# Mutating a minibinder against a putative pre-16S rRNA nuclease

The target is a putative pre-16S rRNA nuclease from Bacillota.

Target sequence: MRILGLDVGSRTIGVACSDPLLLTAQGMETIRRQSQKKDFARLKEIIKEKDVHRVVVGKPRHMNGDYSENMEKIEQFVSELKKVLPEMEFVYWDERLTTVMATQVLMEGNVRREKRKQFVDKMAAVLILQNYLDAQGG

Starting binder sequence: MIEIYKGSDDQYKVFIRTDNGLFSFLFQRDPDDPSVVYAFLVTHGEKPLSKSDLEEVKMVARLIFPNAKEIFIIYR

Backbone model:
Amino acid sequence: MRILGLDVGSRTIGVACSDPLLLTAQGMETIRRQSQKKDFARLKEIIKEKDVHRVVVGKPRHMNGDYSENMEKIEQFVSELKKVLPEMEFVYWDERLTTVMATQVLMEGNVRREKRKQFVDKMAAVLILQNYLDAQGG
Amino acid sequence: MIEIYKGSDDQYKVFIRTDNGLFSFLFQRDPDDPSVVYAFLVTHGEKPLSKSDLEEVKMVARLIFPNAKEIFIIYR
């Protein structure tokens, strides 16, 4: 039984899944949002395939002052998702480390910043889930 | 103290105990460039990472990924 992590955005949903021993988070995919019906259908497929028993949903980042509106959108998303997954446990998770991503990069080479930033942004769901797993003791 | 847990060939969870606390990292190899490794800080210790802590993180990343040429430590 695994735990799923979600980074819910306006245009995408980042998806990460734990291993069966609940130790590590791995990225699965990024769902490009189309319609609620299609988005939820994909999530239900993943949940069944991976035998997910808990969904961790990241709270919005505090970086740009839109926190209240973004939190309402996430709460609405989860409320609608609960209707099609009534027995699923949902947990909101506040990742305290979301605000300082550009502070320190140690480099021994010349990796392009644009490529690095794109990858770091895609890791959001993984980091949310990993932070949750570590807080649960492992 | 250093504890290393393999998630996949390209991803490891690493715990590092320093004088500044227990830190956990997700070490992730770049999917497009096998010489690039990211060390994402997941859980910070009681105090900020010091310069010596950062050098230790780089050392562990090279131990896990010996062909890494560039190591990016992402933290808050």

All structures here are predicted, and every verdict on binding is computed from their interfaces rather than measured.

## Gln28→Arg

With Gln28→Arg in its third strand, the binder is about as likely to bind as before, by the model. Neither version docks convincingly, so the added charge cannot be tied to any contact. The starting sequence remains the working design.

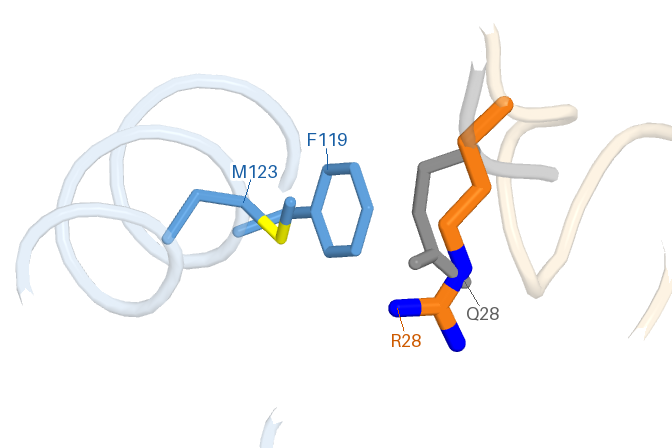
Gln28→Arg is shown with target Phe119 and Met123, with the old side chain gray, the new one orange and target residues blue. In every panel, a dashed line is a polar contact in that particular model; the text counts only contacts that most of the models share.

## Thr43→Ser + His44→Arg + Arg62→Lys

Thr43→Ser + His44→Arg + Arg62→Lys leaves the predicted chance of binding essentially unchanged. The mutations lie in the fourth strand, a loop and the helix, respectively. There is still no reliable docking to interpret, and none is kept.

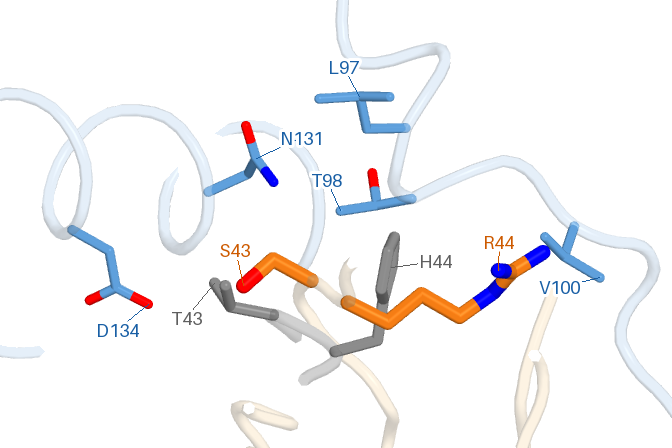
Thr43→Ser and His44→Arg are drawn with target Leu97, Asn131 and Asp134.

## Ser8→Asn + Thr43→Arg + Arg76→Asn

Ser8→Asn + Thr43→Arg + Arg76→Asn makes binding more likely, by the model, and a defined complex appears. Asn8, in the first strand, hydrogen-bonds to target Gln26. Arg43 hydrogen-bonds to target Asn131 and lies against Asp134 and Ala135, while the terminal Asn76 only grazes target Arg96. The longer polar side chains at 8 and 43 plausibly reach partners that serine and threonine cannot, but no mutation can be credited individually. This becomes the working design.

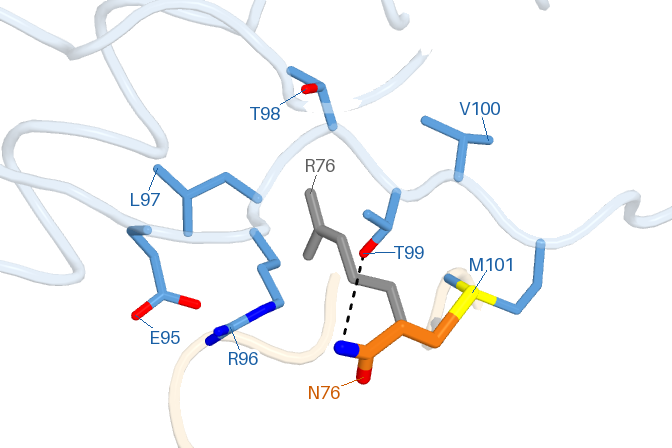
Arg76→Asn is shown with target residues including Arg96 and Leu97.

## Ile74→Leu

The model finds Ile74→Leu, in the fifth strand, about equally likely to bind. Isoleucine rests on target Val100 and Met101, whereas leucine rests on Met101 and Val105, and binder Asn76 now meets target Leu97. This hydrophobic stretch of helix seems to accept either isomer. Ile74 stays.

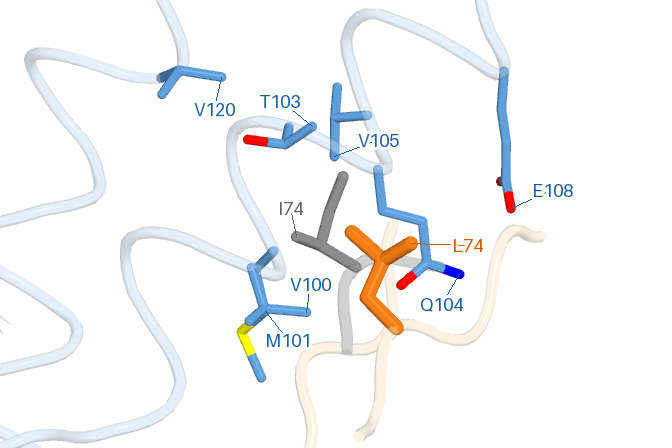
Ile74→Leu appears with target Val100, Met101 and Val105.

## Gly7→Leu

Gly7→Leu is less likely to bind, by the model. The first-strand glycine sits just within reach of target Thr24 and Gln26, and with leucine the docking becomes uncertain. A bulky side chain may not fit so near the target. Glycine is retained.

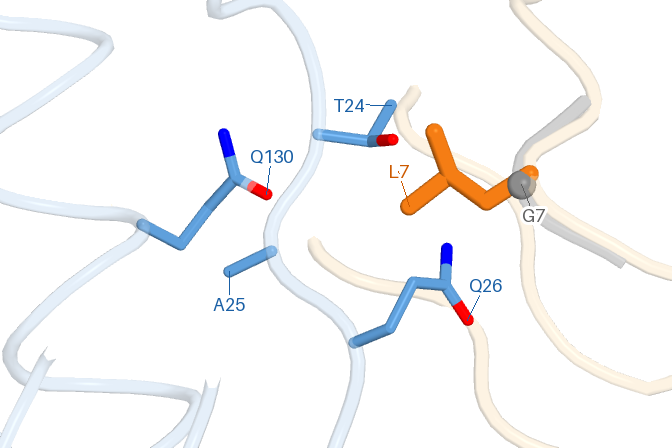
Gly7→Leu is overlaid on the earlier design's pose, with target Thr24, Ala25 and Gln26.

## Phe40→Val

Predicted binding becomes far less likely with Phe40→Val. From the fourth strand, the phenyl ring packs against target Val120, Met123 and Leu127, and the valine variant has no dependable placement. Valine is also hydrophobic but is probably too short to cover this patch, and it is dropped.

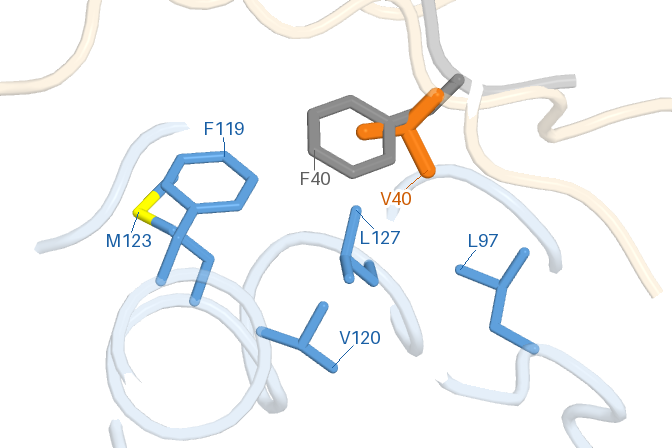
Phe40→Val is shown with target Val120, Met123 and Leu127.

## Phe40→Tyr

Phe40→Tyr is also far less likely to bind, by the model. Although the ring remains, the defined complex is lost, perhaps because the hydroxyl crowds the same nonpolar patch or is buried without a partner. Together, the two substitutions suggest a need for both the size and the nonpolar character of phenylalanine, which stays.

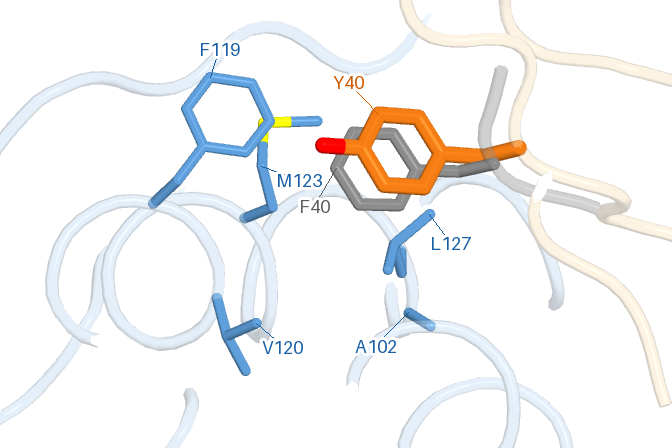
Phe40→Tyr is drawn with target Phe119, Met123 and Leu127.

## Gln11→Val + Phe15→Tyr + Asn76→Val

The model rates Gln11→Val + Phe15→Tyr + Asn76→Val as less likely to bind. In the second strand, Val11 gives up a hydrogen bond to target Gln26 for glancing contact, and Tyr15 only brushes target Asp134, as phenylalanine does. Val76 gains packing against target Leu97 and Leu127. Target Phe119 exchanges binder Gln28 for Phe40, and binder Arg43 leaves target Ala135. The missing hydrogen bond may outweigh the new packing, though the effects are entangled. All three mutations are discarded.

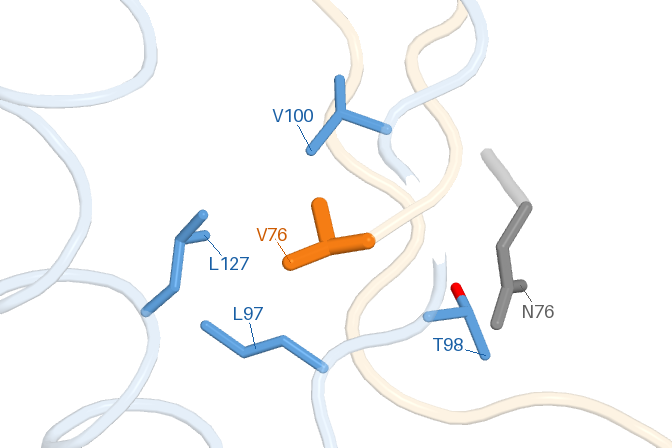
Asn76→Val is shown with target Leu97 and Leu127, the old binder overlaid on the new pose.

## Gln11→Tyr

Gln11→Tyr alone lowers the modelled likelihood of binding. The hydrogen bond to target Gln26 gives way to an unsettled complex. Tyrosine can form hydrogen bonds too, but its rigid ring probably cannot put the hydroxyl where the amide sits. The working design is unchanged.

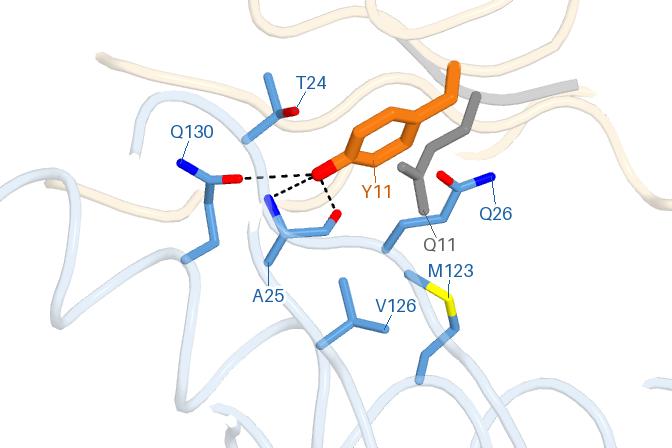
Gln11→Tyr appears with target Gln26, Met123 and Val126.

## Tyr75→Leu

With Tyr75→Leu, near the binder's C-terminus, the model considers binding less likely. Tyrosine lightly touches target Val100 and Met101, and leucine only Met101. The binder also shifts, and its Phe40 meets target Phe119. Such faint contacts explain little, although the ring may help set the binder's orientation. Tyr75 is kept.

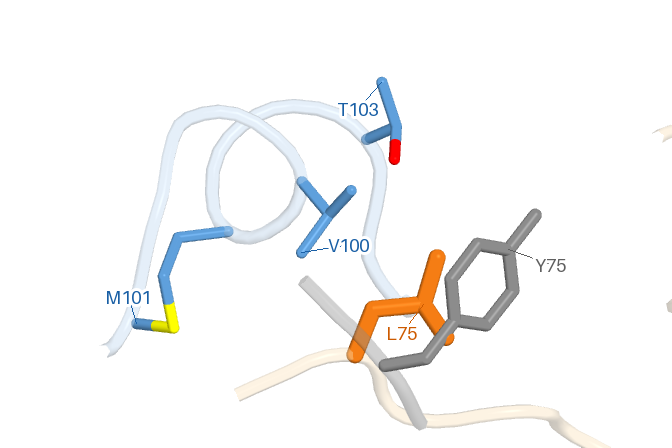
Tyr75→Leu is drawn with target Val100, Met101 and Thr103.

## Gln11→Gly

Gln11→Gly is less likely to bind, by the model. Removing the side chain removes the hydrogen bond to target Gln26, and no clear docking remains. Since both larger and smaller replacements fare worse, the amide itself probably matters. Gln11 stays.

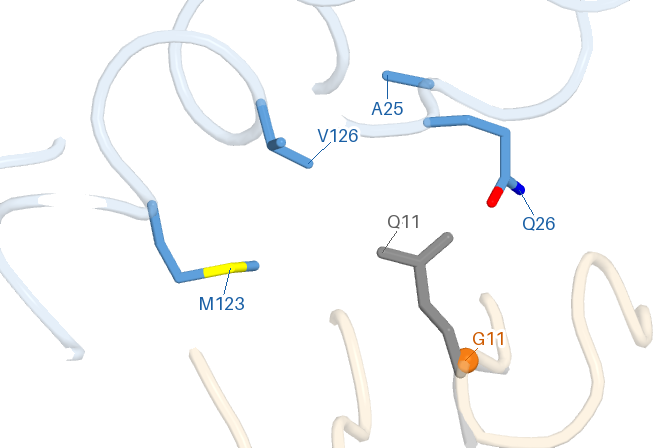
Gln11→Gly is overlaid on the earlier design's pose, with target Ala25 and Gln26.

## Phe15→Trp

Phe15→Trp makes the design far more likely to bind, by the model. Where phenylalanine only skims target Asp134, the larger indole packs against it, apparently bridging a gap. Binder Tyr5 gains contact with target Leu23, and binder Val42 with Asp134, although binder Lys13 loses its hydrogen bond to the Leu23 backbone. The variant becomes the working design.

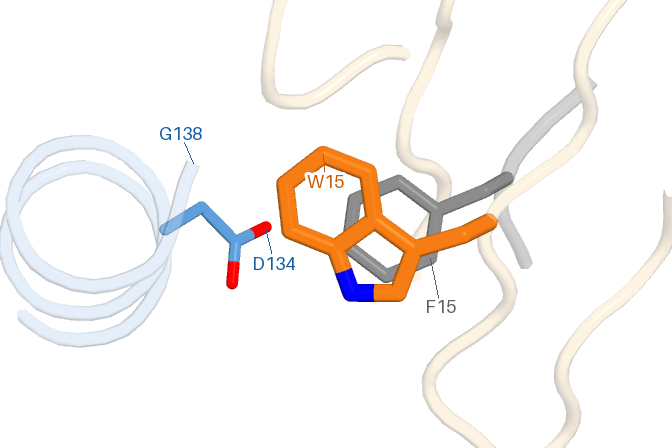
Phe15→Trp is shown with target Asp134 and Gly138.

## Phe25→Trp

The predicted chance of binding rises with Phe25→Trp, in the third strand. Neither ring touches the target consistently, so the effect is presumably indirect, perhaps through the binder's own packing. Binder Lys13, Ser24 and Phe72 gain contact with target Thr24, Asp134 and Glu108, respectively, while binder Val42 leaves Asp134. Trp25 joins the working design.

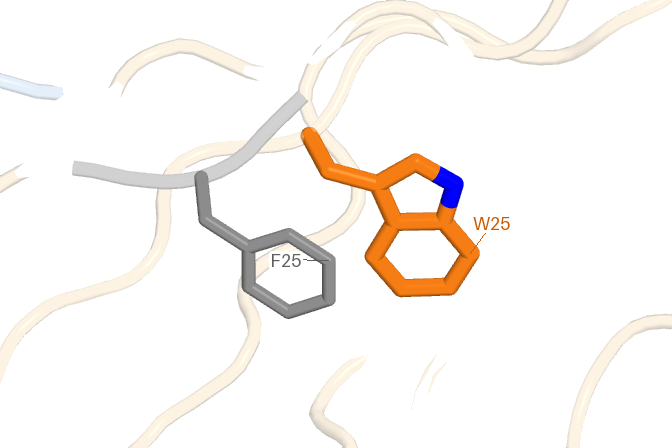
Phe25→Trp is shown with no target residue close enough to draw.

## Asn8→Leu + Lys13→Arg + Trp15→Asn

Asn8→Leu + Lys13→Arg + Trp15→Asn is far less likely to bind, by the model, and has no reliable docking. Leucine cannot reproduce the hydrogen bond from Asn8 to target Gln26, and asparagine lacks the broad face that Trp15 lays on target Asp134 and Gly138. The replaced Lys13, in the second strand, forms a salt bridge with Asp134. Any of these changes could contribute, and none is kept.

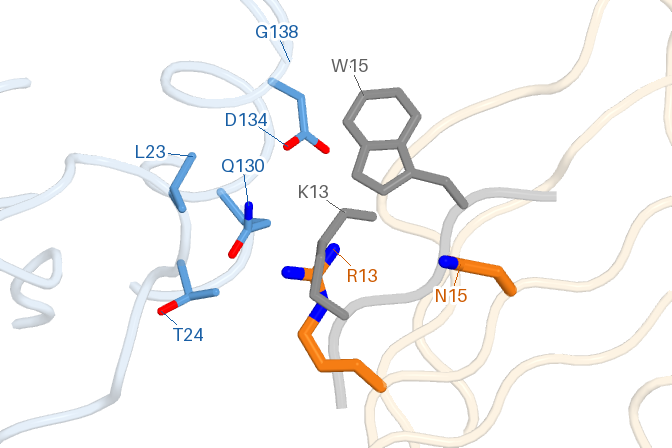
Lys13→Arg and Trp15→Asn are drawn with target Thr24, Gln130, Asp134 and Gly138.

## Lys13→Arg

Even alone, Lys13→Arg makes binding far less likely, by the model. Arginine keeps the salt bridge to target Asp134 and adds a hydrogen bond to Gln130, but lacks lysine's packing against Thr24 and Asp134. Binder Tyr5, Ser24 and Phe40 lose packing with target Leu23, Asp134 and Leu97, respectively, while binder Asp32 gains it with target Lys115. The broader guanidinium group may unsettle a close fit, so charge alone seems insufficient. Lysine is retained.

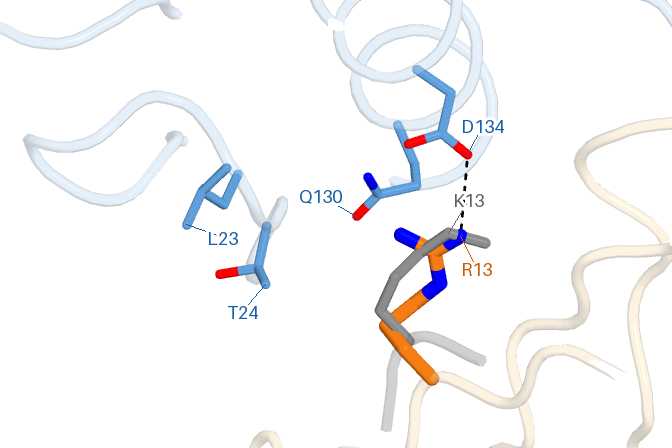
Lys13→Arg appears with target Thr24, Gln130 and Asp134.

## Lys13→Tyr + Val42→Asn + Asn76→Arg

The model judges Lys13→Tyr + Val42→Asn + Asn76→Arg far less likely to bind and cannot place it with confidence. Tyrosine cannot form the salt bridge to target Asp134. Val42, in the fourth strand, packs against target Gln130 and Asn131 and makes a backbone hydrogen bond to Asn131, an arrangement that asparagine, a poorer strand former, may disturb. Arg76 brings a charge to where Asn76 meets target Leu97. The causes cannot be separated, and the variant is dropped.

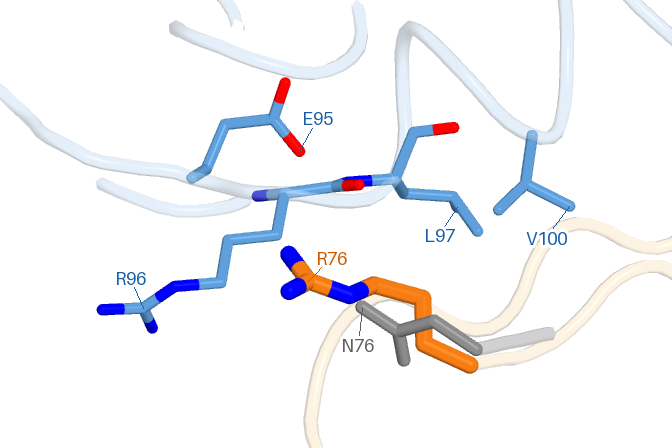
Asn76→Arg is overlaid on the earlier design's pose, with target Arg96 and Leu97.

## What the target wants from a binder

The best design carries Ser8→Asn + Phe15→Trp + Phe25→Trp + Thr43→Arg + Arg76→Asn. By the model, it is far more likely to bind than the starting sequence, and its interface is confidently predicted.

Final binder sequence: MIEIYKGNDDQYKVWIRTDNGLFSWLFQRDPDDPSVVYAFLVRHGEKPLSKSDLEEVKMVARLIFPNAKEIFIIYN

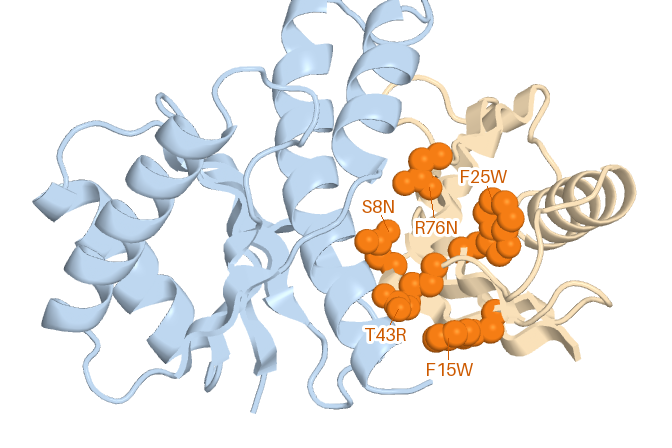
The final complex shows the target in pale blue and the binder in pale orange, with side chains that differ from the start as orange spheres.

The predictions favor a binder that covers the target's hydrophobic helical surface. Phenylalanine suits position 40, where it ends up against target Leu97, Met101, Met123 and Leu127. Position 74, beside target Val100 and Met101, accepts isoleucine or leucine.

Around target Asp134, they favor lysine at 13 for its charge and slender shape, and tryptophan at 15 for its broad ring. Binder Val42 and Arg43 engage the nearby Asn131, though neither is tested alone. Target Gln26 takes hydrogen bonds from the amides of binder Asn8 and Gln11, with firmer evidence for Gln11. Tryptophan at 25 and tyrosine at 75 are also preferred, despite little or no direct contact.

The predictions weigh against bulk at binder position 7, a smaller or hydroxylated side chain at 40, loss of the amide at 11, leucine at 75, and even the conservative exchange of lysine for arginine at 13.